Fitting a nanobody to Immunity protein 50

An exposed patch of beta sheet poses a mixed chemical problem. Nonpolar side chains that benefit from burial lie beside charged and polar groups that need a partner if they lose their water. The site considered here, on Immunity protein 50 from Micromonosporaceae, is such a patch, bordered by loops and a little helix. The binder is a nanobody of 117 residues.

Target sequence: MSGWVDLLSESHGIRAIYGEDLPALTSVDLHEFALHRDGPRATLRFDLPQFPKSPPKKWADQGFNVVQVQLTLVDVLHLAIVGWTTRAVLDINVERMGEVLSLRANNGPVDINIDARWLVLSHLSAYCRASAE

Starting nanobody: QVQLVESGGGLVQPGGSLRLSCAASRSLLGIVFTGWYRQAPGKERESVASHLTGKEPYYADSVKGRFTISRDNAKNTVYLQMNSLKPEDTAVYYCTTFDRRTFEMSWGQGTQVTVSS

This is the structural model for those sequences.
């Protein structure tokens, strides 16, 4: 489900791009997981599983076919990570549990669990990825 | 990076009130997270109040109902109204912001609050 967008501080940009067809965070390609003591905060950078059906003209004109996002969890309370690897295709689930957000990103061997106060969409961009051979 | 300067701290008797101010060096427009943390001697820094734009503020259980976070974008200032102060509220109070465009947290130098007879 696309409930993660409802948890963002501001979602206008991603809603404008995807309309009612908001992407679920299933089988996302996680490129970076970063921890910052300042906050404390954690950042996940990953590709969304689908490109919007009616993309911005500038994206279409450039032949872009992947949307990448950066999510930042602010005021991290707990963190556990198991099984980091060179390629992490994960299912990401975020839910509000009272005054805490619980994020789990996993695919069996990799299991990332973060509890935090706030979720921010800190970057959204597009690029062109060649088809896999 | 935003520079933050706290003020309004001081010595106050139990049951008293203080209003902390946090002046930002530039516009708070685009700043989506503001917060107040505190640190008592020998203890770790703890979150007291925080606010993400568009959401309800968070308050630690120990201050809920007594403290109120707010901001005035025209004055580029974040506030913490502290009522019914207790000796356990004694700490250095720090203001913080997160700017999602620069991905940086900013912190002030802190202001001392002392609640004592």
């Amino acid at each position: 489900m696309s409930g993660w967008v409802d948890l963002l501080s501001e979602s206008h940009g991603i809603r404008a791009i995807y309309g009612e067809d908001l992407p679920a965070l299933t089988s996302v390609d996680l490129h970076e997981f970063a921890l910052h003591r300042d906050g404390p905060r954690a950042t996940l950078r990953f590709d969304l599983p689908q490109f919007p059906k009616s993309p911005p003209k500038k994206w279409a004109d450039q032949g872009f076919n992947v949307v990448q996002v950066q999510l930042t969890l602010v005021d991290v309370l707990h963190l556990a990570i198991v099984g980091w690897t060179t390629r992490a295709v994960l299912d990401i689930n975020v839910e509000r549990m009272g005054e805490v957000l619980s994020l789990r990103a996993n695919n069996g061997p990799v299991d990332i669990n973060i509890d935090a106060r706030w979720l921010v969409l800190s970057h959204l961009s597009a690029y062109c990825r060649a088809s896999a051979e | 990076q935003v520079q933050l300067v706290e003020s309004g701290g001081g010595l106050v008797q139990p049951g008293g009130s203080l209003r902390l101010s946090c002046a930002a060096s530039r516009s708070l427009l685009g700043i989506v997270f503001t917060g107040w943390y505190r640190q008592a001697p020998g203890k770790e820094r703890e979150s007291v109040a925080s606010h993400l734009t568009g959401k309800e503020p968070y308050y630690a259980d120990s201050v809920k109902g007594r403290f109120t976070i707010s901001r005035d974008n025209a004055k580029n200032t974040v506030y913490l109204q502290m009522n019914s102060l207790k000796p356990e509220d004694t700490a250095v109070y720090y203001c913080t912001t997160f700017d999602r465009r620069t991905f940086e947290m900013s912190w002030g130098q802190g202001t001392q609050v002392t609640v004592s007879s």

Every structure and outcome below is a computed prediction, and none is a laboratory measurement. Each mutant is made from the baseline, the best design so far, and compared with it. Numbering is sequential along each chain and follows no antibody scheme. Target residues are always marked as the target's, and all others belong to the nanobody.

Mutant 1. L52->I, in CDR2, likely disfavors complex formation. Isoleucine keeps the size and nonpolar character of leucine but branches closer to the backbone. Neither the starting design nor this mutant can be placed reliably on the target, so contacts cannot explain the difference. The starting design remains the baseline.

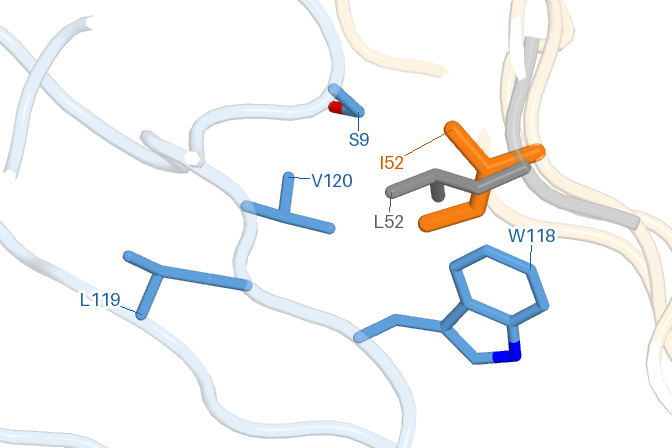
L52->I is shown with target S9, W118, L119 and V120, with the old side chain in gray, the new one in orange and target residues in blue. The close-ups each come from a single predicted structure, whose polar contacts are dashed; the text goes by what most predictions agree on, which may be fewer bonds.

Mutant 2. The F98->Y + D99->E mutant is predicted to bind less tightly than the baseline. These CDR3 mutations add a hydroxyl to a ring and lengthen an acidic side chain. The binding geometry is still unresolved, and neither mutation can be blamed separately. Both are dropped.

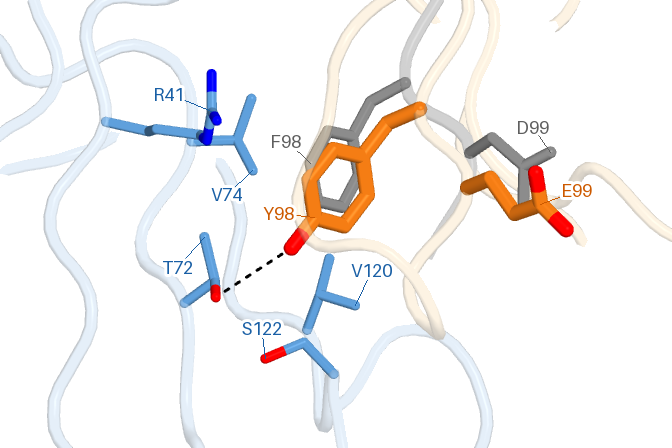
F98->Y + D99->E is shown with target R41, T72, V74, V120 and S122.

Mutant 3. With F103->E in CDR3, predicted association is strongly favored over the baseline. A defined complex now emerges. E103 makes a backbone hydrogen bond to target R41, hydrogen bonds to target Q70 and S122, and rests against that serine. A carboxylate can accept hydrogen bonds where a phenyl ring offers little, which probably helps locate the loop on this polar part of the sheet. This mutant becomes the baseline.

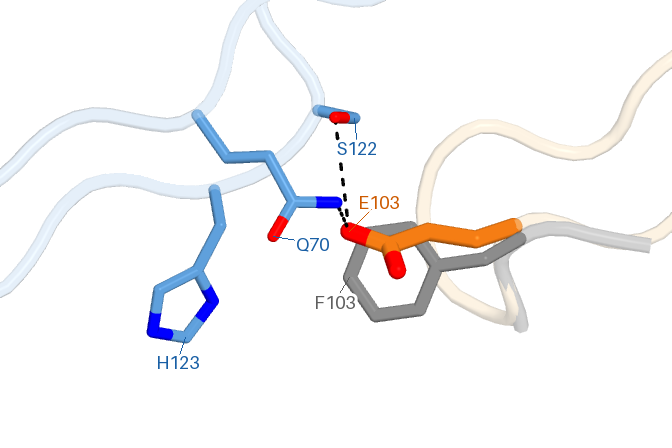
F103->E is shown with target Q70, S122 and H123.

Mutant 4. H51->Y + Y58->K + R100->N likely disfavors complex formation. In CDR2, position 51 only grazes target W118 with either side chain. Y58 lies against target E99, R117 and W118 and hydrogen bonds to the arginine, whereas K58 bonds to the backbone of target E99 and R117 and stops packing against the latter. In CDR3, N100 gives up the salt bridge to target E10 and the hydrogen bond to the backbone of target L121. Losing the ring or the arginine could each contribute, and the baseline stands.

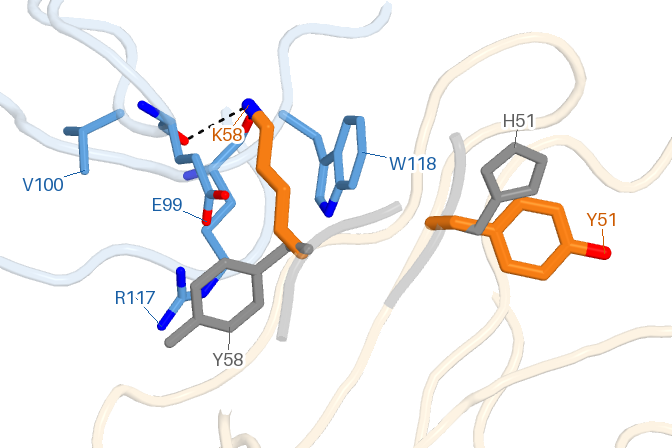
Y58->K and H51->Y are shown with target E99, V100, R117 and W118.

Mutant 5. The F98->M mutant is expected to bind less tightly than the baseline. F98 covers target R41, T72 and V120, while methionine reaches only target V74. Nearby, V32 and R100 lose their packing against target V120, although L52 gains some. This isolated mutation suggests that a broad, rigid ring suits the sheet better than a flexible nonpolar chain. F98 stays.

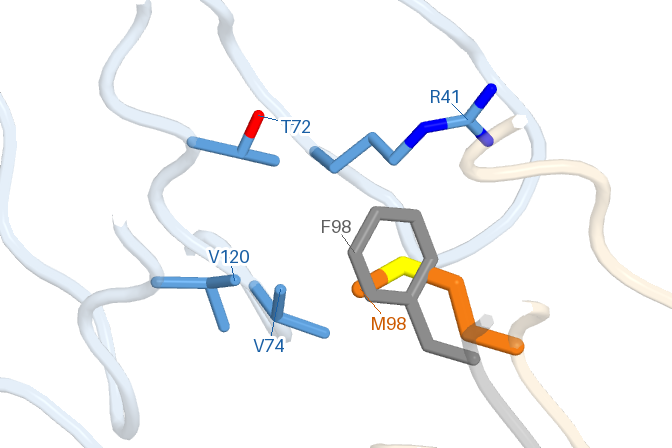
F98->M is shown with target R41, T72, V74 and V120.

Mutant 6. With F33->D + S50->D + Y59->T, predicted association is strongly disfavored, and the nanobody no longer has a reliable placement. In the baseline, F33 of CDR1 lies against target V74 and W118, S50 of CDR2 hydrogen bonds to that tryptophan, and Y59 only brushes target E99. Burying new carboxylates beside a nonpolar patch is plausibly costly, though the mutations are not tested apart. None is kept.

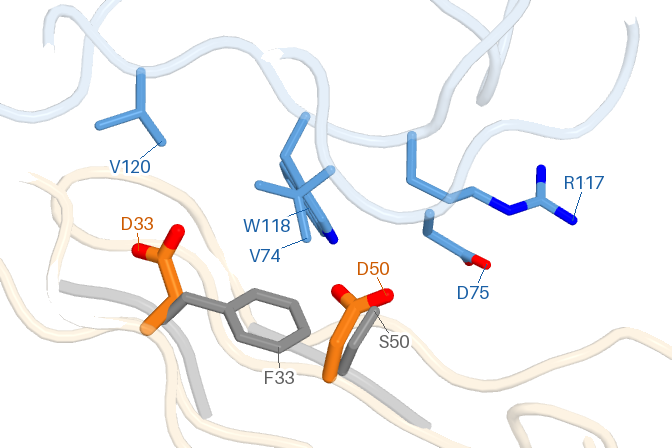
S50->D and F33->D are laid onto the earlier design's pose, with target V74, D75, R117, W118 and V120.

Mutant 7. S50->H + Y59->W likely leaves complex formation about unchanged. H50 keeps the hydrogen bond to target W118 and adds packing against target D75, R117 and W118, while W59 finds no lasting contact. Elsewhere, S47 gains a hydrogen bond to target D75, but V32 leaves target E10 and R100 loses its bond to the backbone of target L121. Gains and losses may cancel, and the baseline is retained.

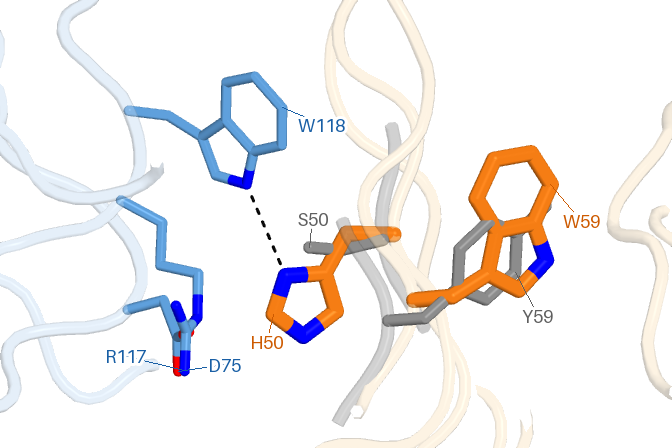
S50->H + Y59->W is shown with target D75, R117 and W118.

Mutant 8. The F33->L + F98->Y mutant is predicted to bind more tightly than the baseline. L33 covers target V74 and W118, as phenylalanine does. Y98 preserves the ring's contacts with target R41, T72 and V120, extends to target V74, and hydrogen bonds to target T72. A ring with a polar tip seems well matched to this mixed surface, although leucine may share the credit. The same tyrosine fares differently in mutant 2, where it comes with D99->E and without E103. Both mutations enter the baseline.

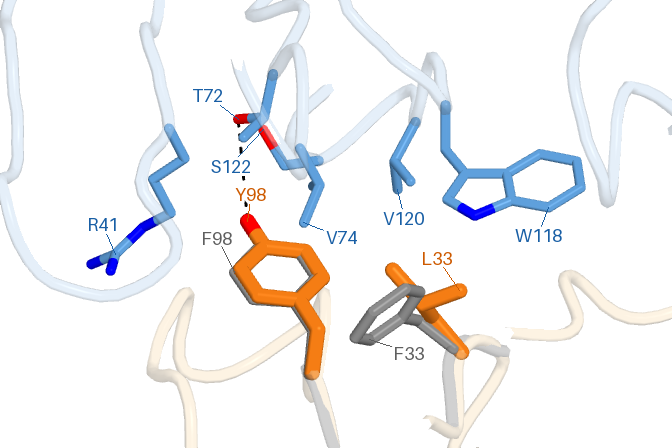
F33->L + F98->Y is shown with target R41, T72, V74, W118, V120 and S122.

Mutant 9. With G54->N + E56->T in CDR2, predicted association is on par with the baseline. N54 hydrogen bonds to the backbone of target S9, where glycine has no stable contact, but neighboring T53 loses its backbone hydrogen bond to the same residue. Position 56 only skims target W118 either way. The loop appears to trade one bond for another, and the pair is not adopted.

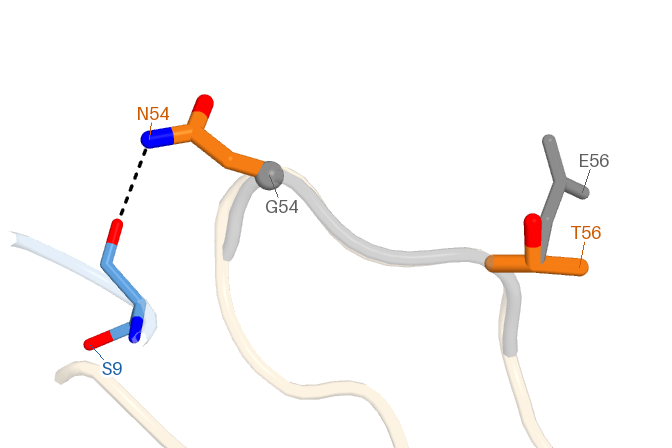
G54->N + E56->T is shown with target S9.

Mutant 10. V32->T + Y58->M + R100->L likely disfavors complex formation by a large margin. Position 32 in CDR1 lets go of target V120, and L100 keeps that valine but loses target S122. M58 lacks the tyrosine's packing against target E99 and its hydrogen bond to target R117. T53 and K55 also lose contacts with target D6, L7 and S9. Loosening across all three loops probably outweighs the gains elsewhere, including framework contacts with target D75. The baseline stands.

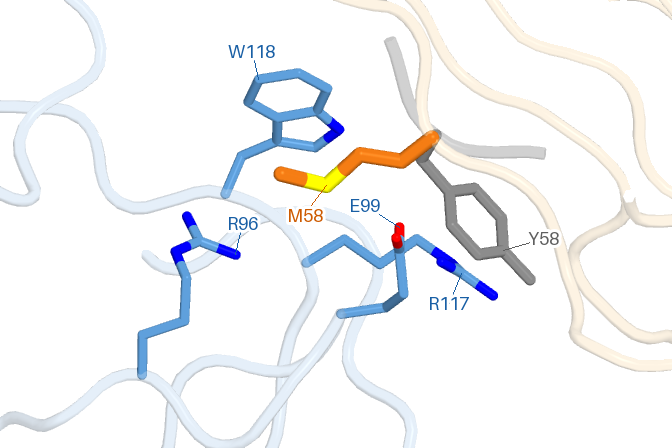
Y58->M is shown with target R96, E99, R117 and W118.

Mutant 11. The L33->Y + Y98->T mutant is predicted to bind far less tightly than the baseline, and it has no dependable binding geometry. Threonine is probably too short to span target R41, T72, V74 and V120 as Y98 does. Tyrosine at 33 may also crowd target V74 and W118 or bury an unpaired hydroxyl there. Both mutations are discarded.

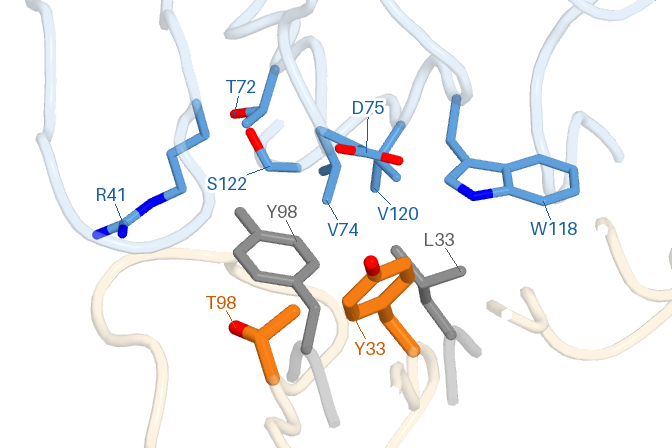
L33->Y + Y98->T is shown with target R41, T72, V74, D75, W118, V120 and S122.

Mutant 12. With L52->H + M105->Q, predicted association is strongly disfavored. H52 retains the leucine's contacts with target S9 and W118 and adds target E10, yet its neighbors slip: T53 loses its bond to target S9, K55 its packing against target L7, and Y58 its packing against target W118. In CDR3, M105 rests on target D38, G39 and R41, which glutamine hardly engages. Both positions may prefer nonpolar side chains, but their effects cannot be separated. Neither mutation is kept.

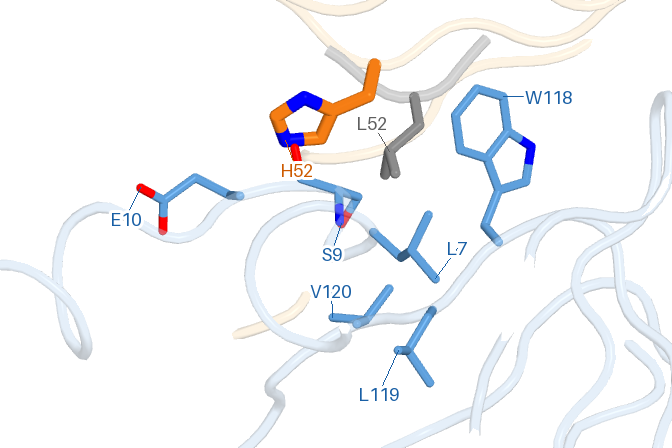
L52->H is shown with target L7, S9, E10, W118, L119 and V120.

Mutant 13. Y98->Q + R100->L + M105->Y likely disfavors complex formation strongly. These positions supply much of the CDR3 packing, from target D38 and G39 across to target V120 and S122, and the mutant cannot be docked with confidence. Glutamine can hydrogen bond but lacks the broad face of tyrosine, which is one plausible cause. A rigid ring in place of the adaptable M105 is another. The baseline is unchanged.

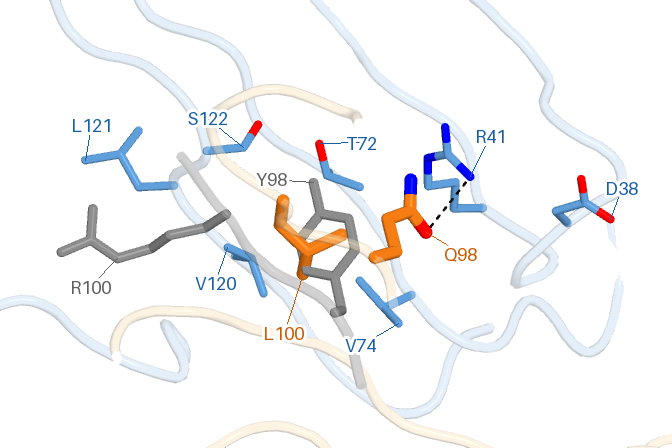
Y98->Q and R100->L are shown with target D38, R41, T72, V74, V120, L121 and S122.

Mutant 14. The K55->I + Y98->T + R100->V mutant is expected to bind far less tightly than the baseline, again with no settled placement. K55 in CDR2 hydrogen bonds to the backbone of target D6 and L8 and lies along target L7 and W118. An isoleucine side chain cannot donate those bonds. The ring at 98 disappears too, as does the long side chain over target V120 and S122, so the cost may be shared. All three mutations are dropped.

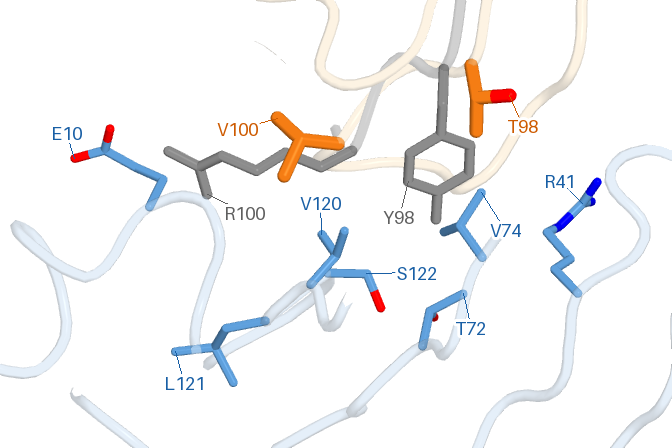
R100->V and Y98->T are shown with target E10, R41, T72, V74, V120, L121 and S122.

Mutant 15. With L33->F + Y58->F + Y98->F, predicted association is disfavored relative to the baseline. F33 touches the same target residues as leucine. F58 keeps its packing but loses the hydrogen bond to target R117, and F98 loses both the bond to target T72 and the contact with target V120. The rings seem sufficient to preserve a defined complex, while the hydroxyls, or leucine at 33, may refine the fit. The baseline is retained.

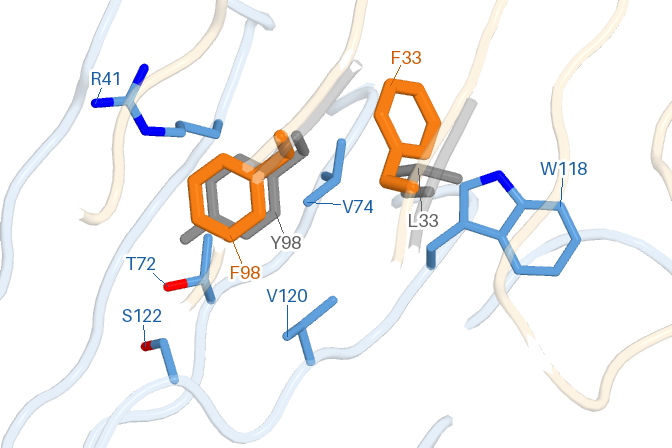
Y98->F and L33->F are shown with target R41, T72, V74, W118, V120 and S122.

Mutant 16. L28->I + G54->N + R100->A likely favors complex formation. Position 28 in CDR1 makes no lasting target contact before or after. N54 again hydrogen bonds to the backbone of target S9, and this time T53 keeps its own bond. A100 still touches target S122 but not target V120, and M105 loses its packing against target R41. The added bond may help, as may removing a flexible positive charge from the vicinity of target R41, but the contacts do not settle the cause. All three mutations are carried forward.

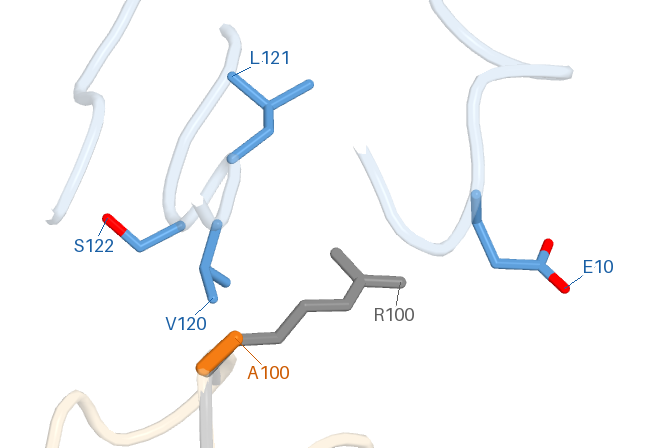
R100->A is shown with target E10, V120, L121 and S122.

Mutant 17. The T53->L + Y98->I mutant is predicted to bind far less tightly than the baseline, and its position on the target becomes uncertain. Isoleucine is nonpolar but branched, and probably cannot reproduce the ring's coverage of target R41, T72, V74 and V120. Leucine at 53 could also disturb the loop shape that supports the backbone hydrogen bond to target S9. Neither mutation is adopted.

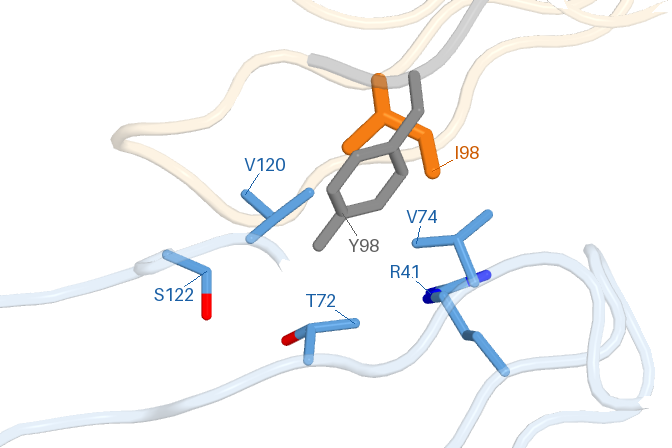
Y98->I is shown with target R41, T72, V74, V120 and S122.

The best design overall is mutant 16, which carries L28->I + F33->L + G54->N + F98->Y + R100->A + F103->E relative to the start. It is predicted to bind far better than the starting nanobody, and its interface is modelled with moderate confidence.

Final nanobody: QVQLVESGGGLVQPGGSLRLSCAASRSILGIVLTGWYRQAPGKERESVASHLTNKEPYYADSVKGRFTISRDNAKNTVYLQMNSLKPEDTAVYYCTTYDARTEEMSWGQGTQVTVSS

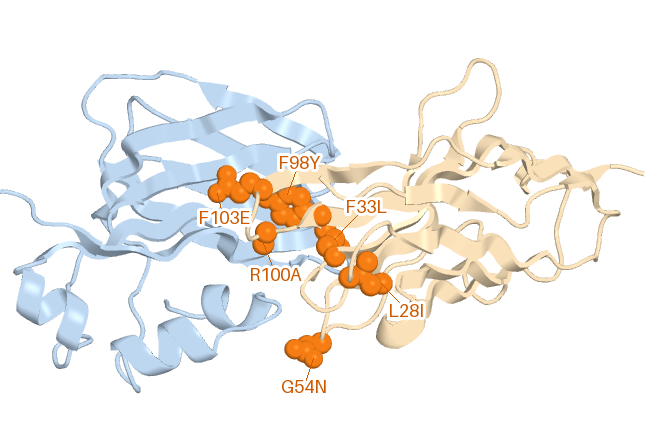
The whole final complex is shown with the target in pale blue, the nanobody in pale orange and the side chains that differ from the start as orange spheres.

Against this target, the predictions favor a CDR3 that combines a polar anchor with an aromatic ring. Glutamate at 103, bonded to target R41 and Q70, is the only mutation to bring a large gain by itself. Position 98 favors a ring over target R41, T72, V74 and V120, with tyrosine in the best designs. Methionine there is worse even alone, and every combination containing threonine, glutamine or isoleucine at 98 loses its defined placement. M105 covers target D38 and G39. Position 100 can be as small as alanine, although mutants with asparagine, leucine or valine there fare worse, always alongside other mutations.

Around target W118, the favored designs offer leucines at 33 and 52, a hydrogen-bonding side chain such as serine at 50, and a tyrosine at 58 that also bonds to target R117. T53, N54 and K55 hold the target segment from D6 to S9 through hydrogen bonds involving backbone groups. These preferences rest largely on combined mutations and are less certain. Framework residues, none of them varied, complete the modelled rim: Y37 bonds to target G39 and D75, W107 bonds to target D38, and K64 pairs with target E99, which also has the like charge of D61 nearby.

The predictions argue against removing the ring at 98 and, more tentatively, against placing acids beside target V74 and W118, making 52 and 105 polar together, or giving up the hydrogen bonds of K55 and Y58.